Scientist: The target is a STAS/SEC14 domain-containing protein from Thermodesulfobacteriota: MGATVRQESSGILVVNISGGLLKEEMDGIQAAAMKRFGPQENARVLVVIESDFRGWVGDEAWNDMSFFIEHGDKIAKIAIVGDPKWETRMLMFAGAGFRRAPVKYFASGRLNEAYAWLG

The starting minibinder is: EEEEEEEEEEEEEEEEAYRSLFNAMMKLIEGIRKIRRLRKEGKKVSKKEKKRLRKDYKEMLKKRKKLAEVNGNVSFVDAWVNFLKRLLKEVLSQ

Co-folded model of the target and the binder:
């Protein structure tokens, strides 16, 4: 499994992404996240890109990201932590600049800064 | 050693292609937001501004094509490109 989600005691939703990411895995993570925060527009999300991450798997499955766009308004902030080589693709994937929530990328060694930024 | 160097060059070329596309997408998004802001303020959108937006869209498509040439599997990218295409059509229709 290349994606997991858990909620920390702080309320921050932590998503870990590893290996090859399947659309079905991402859909499952988004569904699980929605159940934890409901319709309130205050979710703080930390996405951790593991060192073995190698990209998105399945070309045509990713053509439908409509719910990712539609439900993005429930998120207040997204912090992404990972290898700098993935920064642009992850910002693009997350809809940085387009979605209402700020999205910020931190290098792997700056996890504490990501937490601080999320608040 | 030569194989490692070739891999680094390929990864760098791929990242540059992604960065170029991302920048082109952001420019298009900024232009769309500008037009929406002008209309909310009751201001007219000039033919020149619409032409610029169409140019930005074509540039984004050019960068998308370049990305496909260096990396064949960019599936999530087309979802965003198609979304921006629809948003552009909506903005230009008025």
């Amino acid at each position: 499994m290349g994606a997991t989600v858990r909620q920390e005691s702080s309320g921050i939703l932590v998503v870990n992404i590893s290996g090859g990411l399947l659309k079905e895995e991402m859909d499952g993570i988004q569904a699980a996240a929605m159940k934890r925060f409901g319709p309130q527009e205050n979710a703080r999300v930390l996405v951790v890109i593991e060192s073995d991450f190698r990209g998105w798997v399945g070309d045509e499955a990713w053509n439908d990201m409509s719910f990712f766009i539609e439900h993005g308004d429930k998120i207040a902030k997204i912090a992404i932590v990972g290898d700098p080589k993935w920064e642009t693709r992850m910002l693009m994937f997350a809809g940085a600049g387009f979605r209402r929530a700020p999205v910020k990328y931190f290098a792997s060694g700056r996890l504490n800064e990501a937490y601080a930024w999320l608040g | 050693e030569e194989e490692e160097e070739e891999e680094e060059e390929e990864e760098e070329e791929e990242e540059e292609a992604y960065r170029s596309l991302f920048n082109a997408m952001m420019k298009l998004i900024e232009g769309i937001r500008k037009i929406r802001r002008l209309r909310k303020e009751g201001k007219k959108v000039s033919k020149k501004e619409k032409k610029r937006l169409r140019k930005d869209y074509k540039e984004m498509l050019k960068k998308r094509k370049k990305l496909a040439e260096v990396n064949g599997n960019v599936s999530f990218v087309d979802a965003w490109v198609n979304f921006l295409k629809r948003l552009l059509k909506e903005v230009l229709s008025q």

All structures and binding outcomes here are computational predictions, not measurements.

What does Arg33Phe + Ser75Gly do to the binder?

Colleague: Computed binding holds steady, so the starting design remains the parent. Arg33 in helix 1 gives up a hydrogen bond to the target's Gly97 backbone, and Ser75 in helix 3 loses those to Gly58 and Asp59. The replacements only graze the target, suggesting these bonds contribute little.

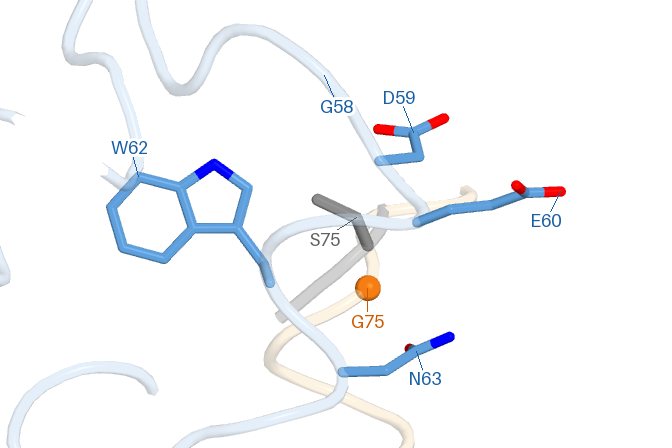
Ser75Gly near target Gly58 and Asp59, with the old side chain gray, the new one orange and target residues blue. Throughout, dashed lines are the polar contacts of just the one model drawn; some don't hold up in repeat predictions, and the text doesn't count them.

Scientist: What about Phe22Leu, in helix 1?

Colleague: It underperforms in silico. Phenylalanine rests against target Thr88, Leu91 and Met92. The smaller leucine misses Leu91, probably burying less of this hydrophobic patch.

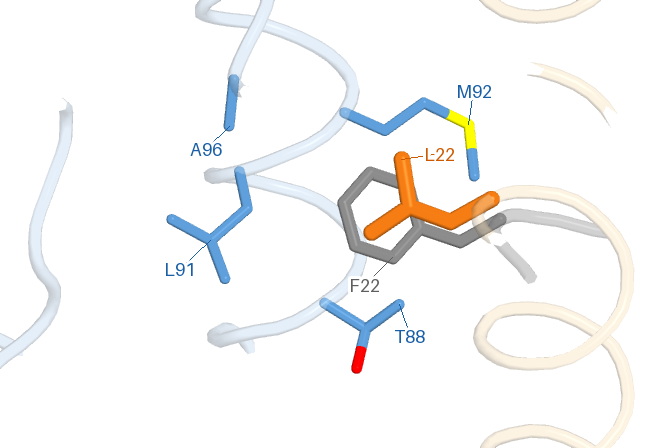
Phe22Leu beside target Thr88, Leu91 and Met92.

Scientist: And Phe76Gln + Ala79Met, in helix 3?

Colleague: Predicted affinity decreases. Phe76 nestles among target Trp56, Trp62, Met92 and Phe93, whereas glutamine keeps only Trp56. Met79 adds contact with target Phe93, but perhaps cannot offset a polar amide in such oily surroundings.

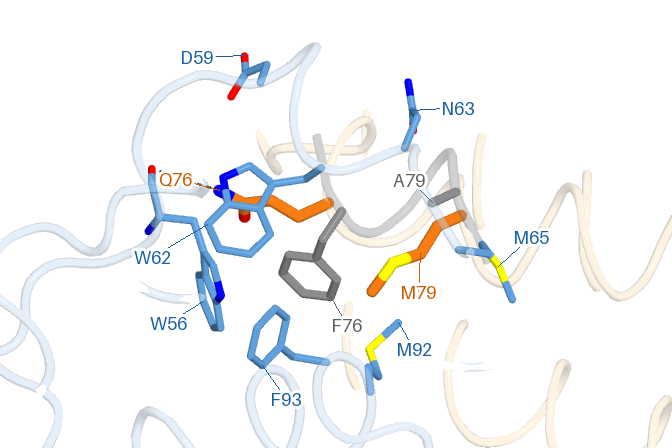
Phe76Gln + Ala79Met with target Trp56, Trp62, Met65 and Phe93.

Scientist: How does Phe22Arg + Arg33Glu fare?

Colleague: It is about level by the score, and the parent stays. Arg22 still lies against target Leu91 and Met92, so its long hydrocarbon stem may stand in for the ring. Glu33 loses the bond to target Gly97.

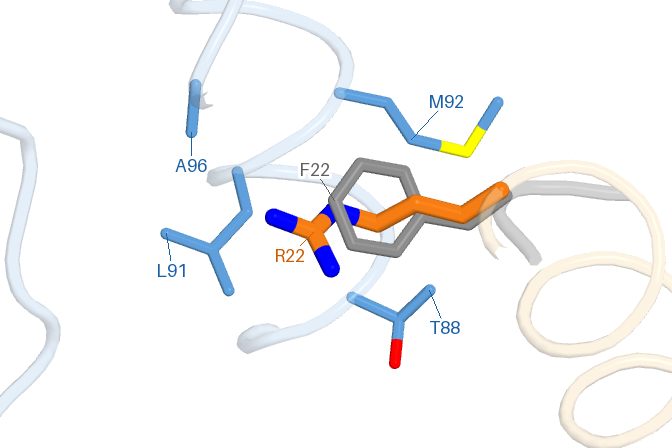
Phe22Arg beside target Leu91 and Met92.

Scientist: What happens with Phe22Tyr + Phe83Trp?

Colleague: This design outperforms the parent in silico and replaces it. Tyr22 keeps the old ring's contacts, reaches target Ala96 and Phe98, and hydrogen-bonds to the Ala96 backbone, presumably through its hydroxyl. Trp83, in helix 3, meets target Ile69 and Phe98 as phenylalanine did. The new bond is a plausible cause, but either mutation could contribute.

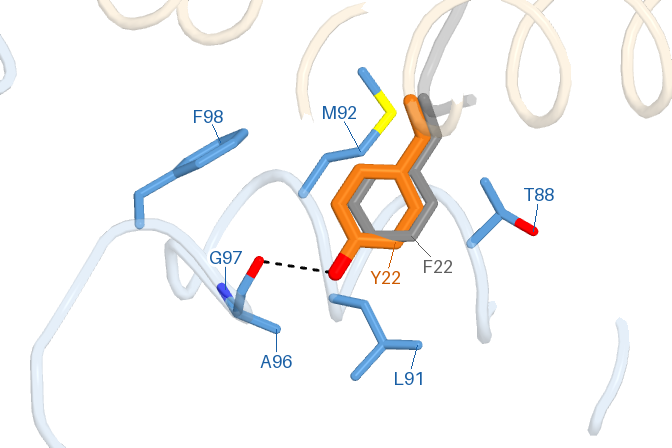
Phe22Tyr with target Met92, Ala96 and Phe98.

Scientist: And Met26Leu, in helix 1?

Colleague: Computed binding goes up, making this the parent. Both side chains lean on Gly97 and Phe98 in a target loop, so the contacts don't explain the gain. Leucine is less flexible and may lose less freedom on settling there.

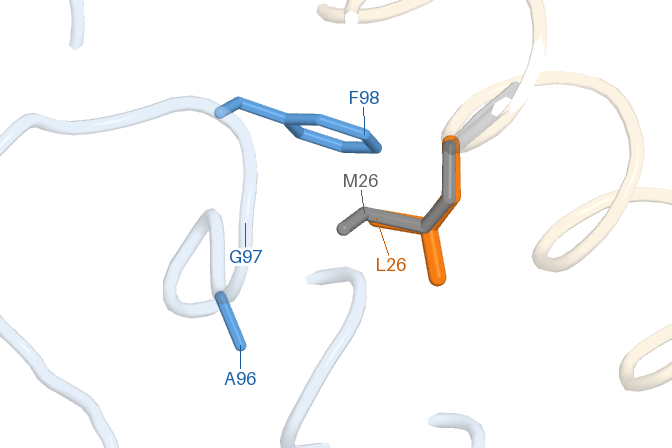
Met26Leu against target Gly97 and Phe98.

Scientist: What does Tyr22Val do?

Colleague: Predicted affinity decreases sharply. Short, branched valine retains only target Met92, losing Thr88, Leu91, Phe98 and the Ala96 hydrogen bond. Tyrosine's reach from the target's helix to the adjoining loop appears important.

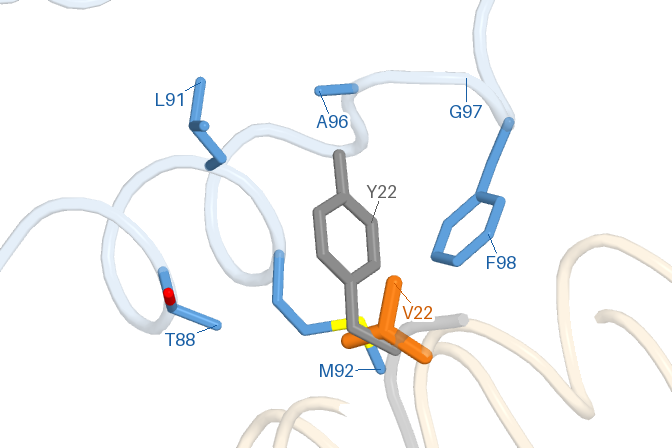
Tyr22Val with target Leu91, Met92, Ala96 and Phe98.

Scientist: How about Arg19Leu + Met25Ile, both in helix 1?

Colleague: The pair is inferior by the score. Leu19 gains firmer contact with target Thr88, and Ile25 keeps Phe98. However, binder Tyr18 loses target Met92, binder Trp83 loses target Phe98, and binder Trp80 loses its bond to target Phe93. Isoleucine's branching near the backbone might disturb the surrounding fit.

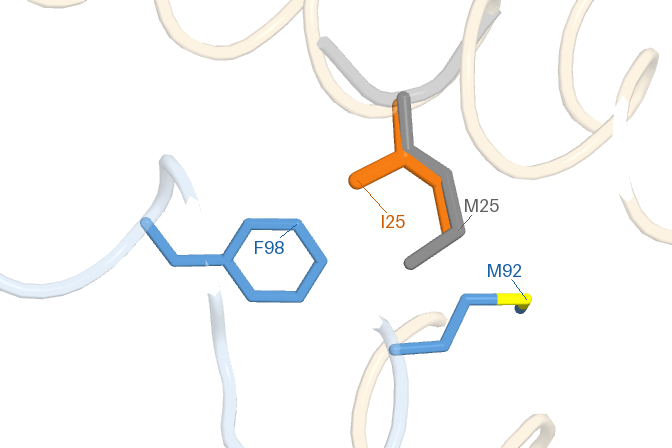
Met25Ile near target Met92 and Phe98.

Scientist: And Tyr22Trp + Leu26Met?

Colleague: Computed binding goes down steeply. Trp22 touches target Leu91 and Met92 but loses Thr88, Phe98 and the Ala96 bond, so a bigger ring seems no substitute for tyrosine. Returning to Met26 keeps that position's contacts but undoes an earlier gain, and probably shares the blame.

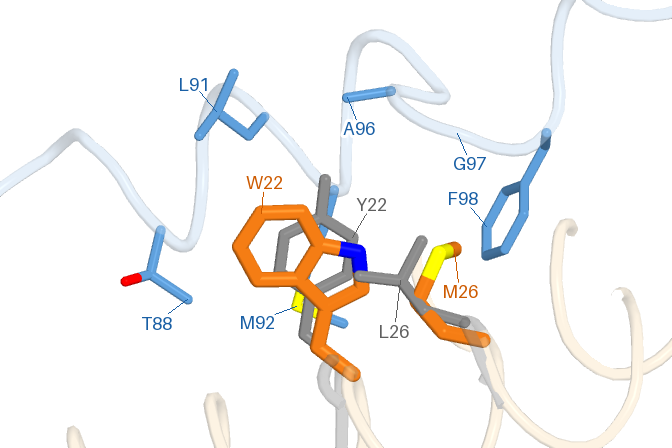
Tyr22Trp + Leu26Met with target Met92, Ala96, Gly97 and Phe98.

Scientist: What comes of Arg33Asn + Trp83Leu?

Colleague: It underperforms in silico. Asn33 drops the backbone bonds to target Gly97 and Phe98, while Leu83 falls short of target Ile69 and Phe98. Since earlier designs tolerate losing Arg33, removing the large ring is the likelier cause.

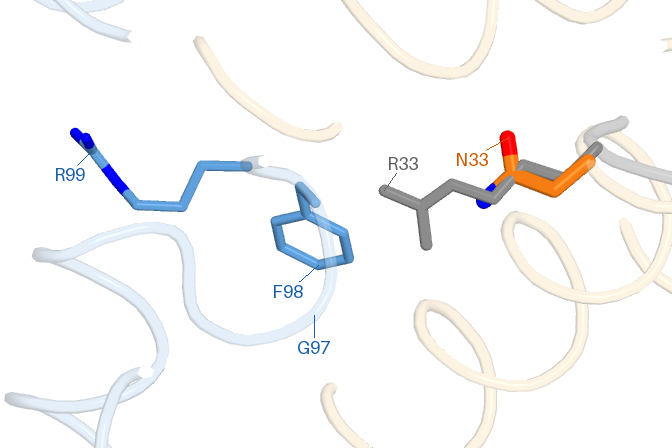
Arg33Asn near target Gly97, Phe98 and Arg99.

Scientist: What about Ser75Phe + Phe76Met?

Colleague: Predicted affinity increases, and this becomes the parent. Phe75 offers a broader surface than serine, adding target Glu60 to Asp59 and Trp62. Met76 keeps target Trp56, Arg89 and Phe93 while giving up Met65 and Met92. Unlike the earlier glutamine, it remains hydrophobic, and its flexibility may accommodate the new ring next door. Neither mutation can be credited alone.

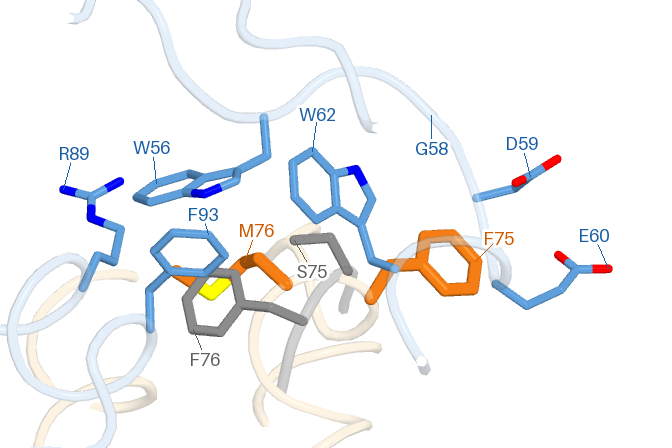
Ser75Phe + Phe76Met with target Trp56, Asp59, Glu60, Trp62 and Phe93.

Scientist: And Glu15Gln + Arg19Leu?

Colleague: Computed binding is essentially unchanged, so neither is kept. In helix 1, Gln15 loses glutamate's salt bridge to target Arg89 and hydrogen bond to Thr88, while Leu19 settles against Thr88. These effects may cancel, or both may be small.

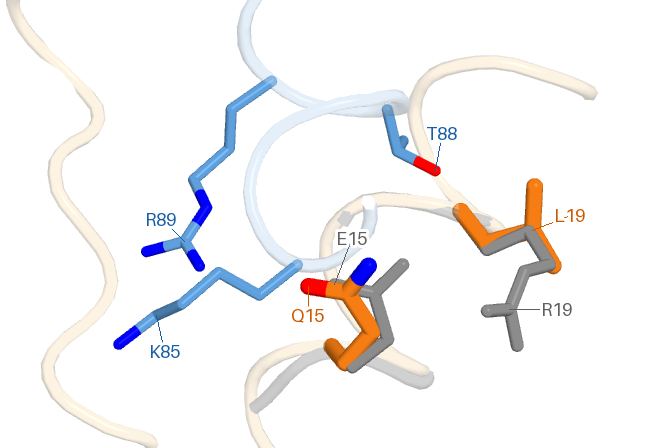
Glu15Gln + Arg19Leu facing target Lys85, Thr88 and Arg89.

Scientist: How does Gly72Asp + Trp80Val do?

Colleague: It is far inferior by the score. Trp80, in helix 3, fits against target Met65, Phe68, Ala94, Gly95 and Phe98 and hydrogen-bonds to the backbone of Met92 and Phe93. Valine preserves only the Phe98 contact, which probably explains much of the loss. Position 72 has no lasting target contact either way, though replacing a loop glycine could strain the binder.

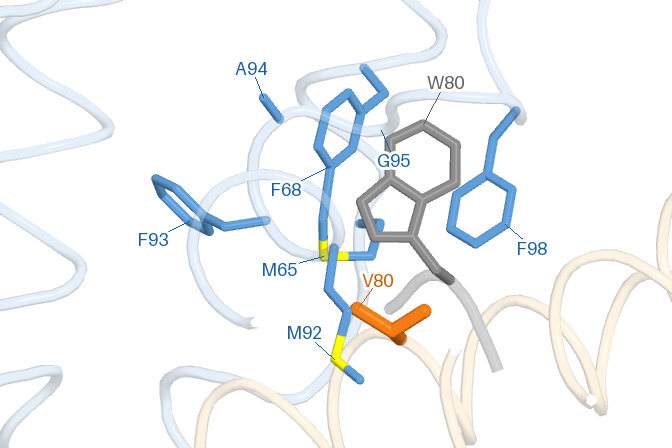
Trp80Val among target Met65, Phe68, Met92, Phe93 and Phe98.

Scientist: What about Arg33His + Ala79Gly?

Colleague: The design roughly ties in silico, leaving the parent in place. His33 lacks the bonds to target Gly97 and Phe98, and Gly79 only brushes target Asn63 and Met65, where alanine's methyl group sat. Both sets of contacts look dispensable.

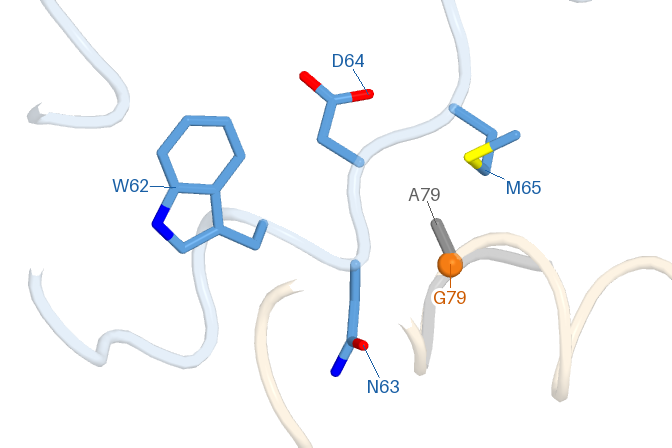
Ala79Gly near target Trp62, Asn63 and Met65.

Scientist: And Tyr22Ile + Phe75His?

Colleague: There is a large decrease in predicted affinity. Ile22 holds only target Met92 and loses the Ala96 bond. The smaller, more polar His75 keeps target Asp59 and Glu60 but loses Trp62. The resemblance to Tyr22Val points to position 22, though histidine may add to the cost.

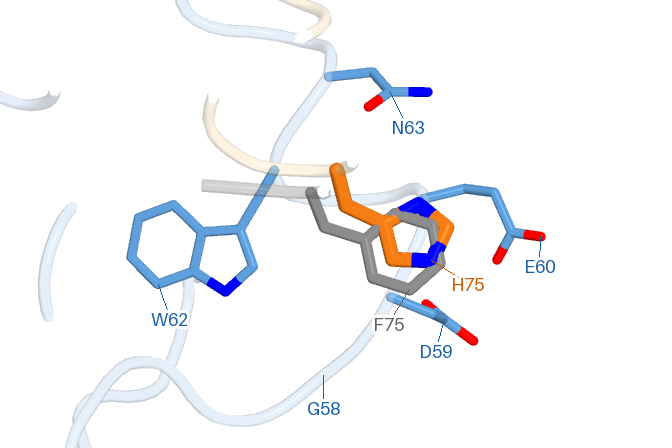
Phe75His beside target Asp59, Glu60 and Trp62.

Scientist: What does Leu26Trp + Arg86Trp give?

Colleague: Computed binding goes down. Trp26 touches target Gly97 but no longer Phe98, and binder Tyr22 sits less snugly against target Ala96, hinting at crowding. In helix 3, Arg86 only skims target Met65, and its replacement finds no stable partner.

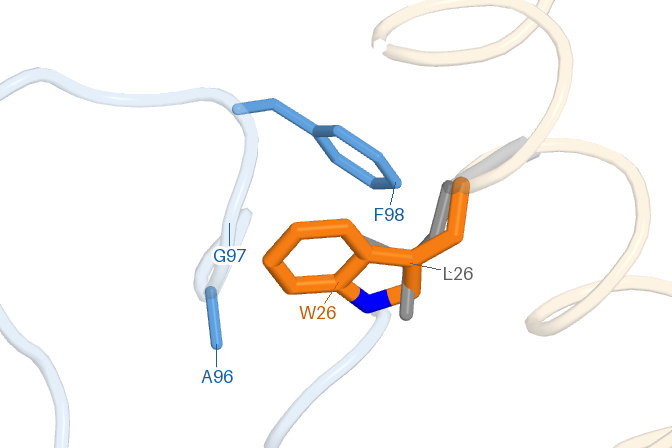
Leu26Trp beside target Ala96, Gly97 and Phe98.

Scientist: How about Lys44Pro?

Colleague: It is comparable by the score and is not kept. Neither residue engages the target from this binder loop, which apparently tolerates proline's rigidity.

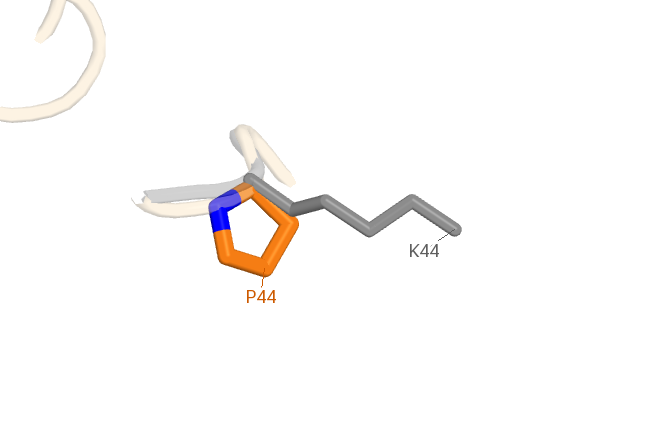
Lys44Pro, with no target residue close enough to draw.

Scientist: And Glu15Phe + Leu21Asn?

Colleague: It underperforms greatly in silico. Phe15 cannot make glutamate's polar links to target Thr88 and Arg89, and polar Asn21, also in helix 1, scarcely reaches target Met92, which leucine covered. The Glu15Gln design loses the same links without net harm, so I suspect the loss of Leu21, though phenylalanine's bulk could matter too.

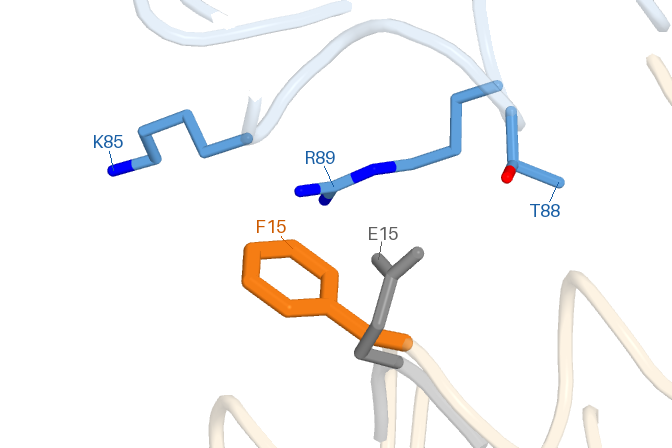
Glu15Phe near target Lys85, Thr88 and Arg89.

Scientist: What happens with Leu53Val?

Colleague: Predicted affinity stays about the same, and the parent stands. This helix 2 position has no sustained target contact before or after, and the smaller hydrophobic side chain seems tolerated.

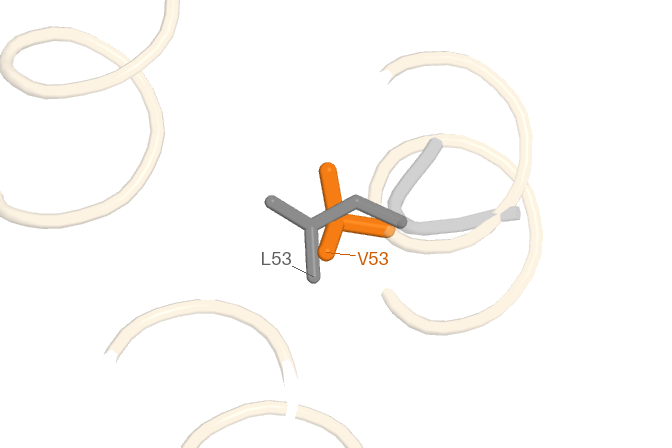
Leu53Val, with no target residue near enough to show.

Scientist: Which design is best overall?

Colleague: The one carrying Phe22Tyr + Met26Leu + Ser75Phe + Phe76Met + Phe83Trp. It is far superior to the start by the score, and its interface is predicted with confidence: EEEEEEEEEEEEEEEEAYRSLYNAMLKLIEGIRKIRRLRKEGKKVSKKEKKRLRKDYKEMLKKRKKLAEVNGNVFMVDAWVNWLKRLLKEVLSQ

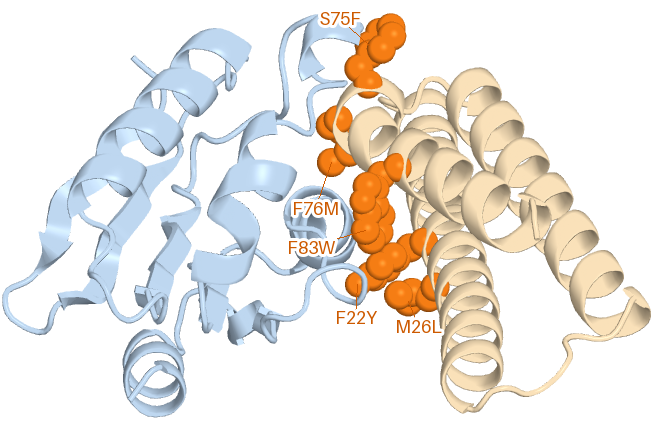
The final complex, with the target pale blue, the binder pale orange and side chains that differ from the start as orange spheres.

Scientist: So what does this target want from a binder?

Colleague: The predictions favor two helices covering the hydrophobic surface around target Met92, Phe93 and Phe98, with aromatic side chains that also hydrogen-bond to the target's backbone. Binder Tyr22 is the clearest case, and Trp80 appears to do a similar job.

Around them, the binder does better in silico with leucine than methionine at 26. Paired mutations suggest keeping leucine at 21, methionine at 25, a large aromatic at 83, and phenylalanine at 75 beside a hydrophobic residue such as methionine at 76. The polar contacts of binder Glu15 and Arg33 seem more negotiable.

For computed binding, avoid short branched side chains at 22. Designs that put tryptophan at 22 or 26, shrink 80 or 83, or place polar amides at 21 or 76 also fare worse, though each carries a second mutation.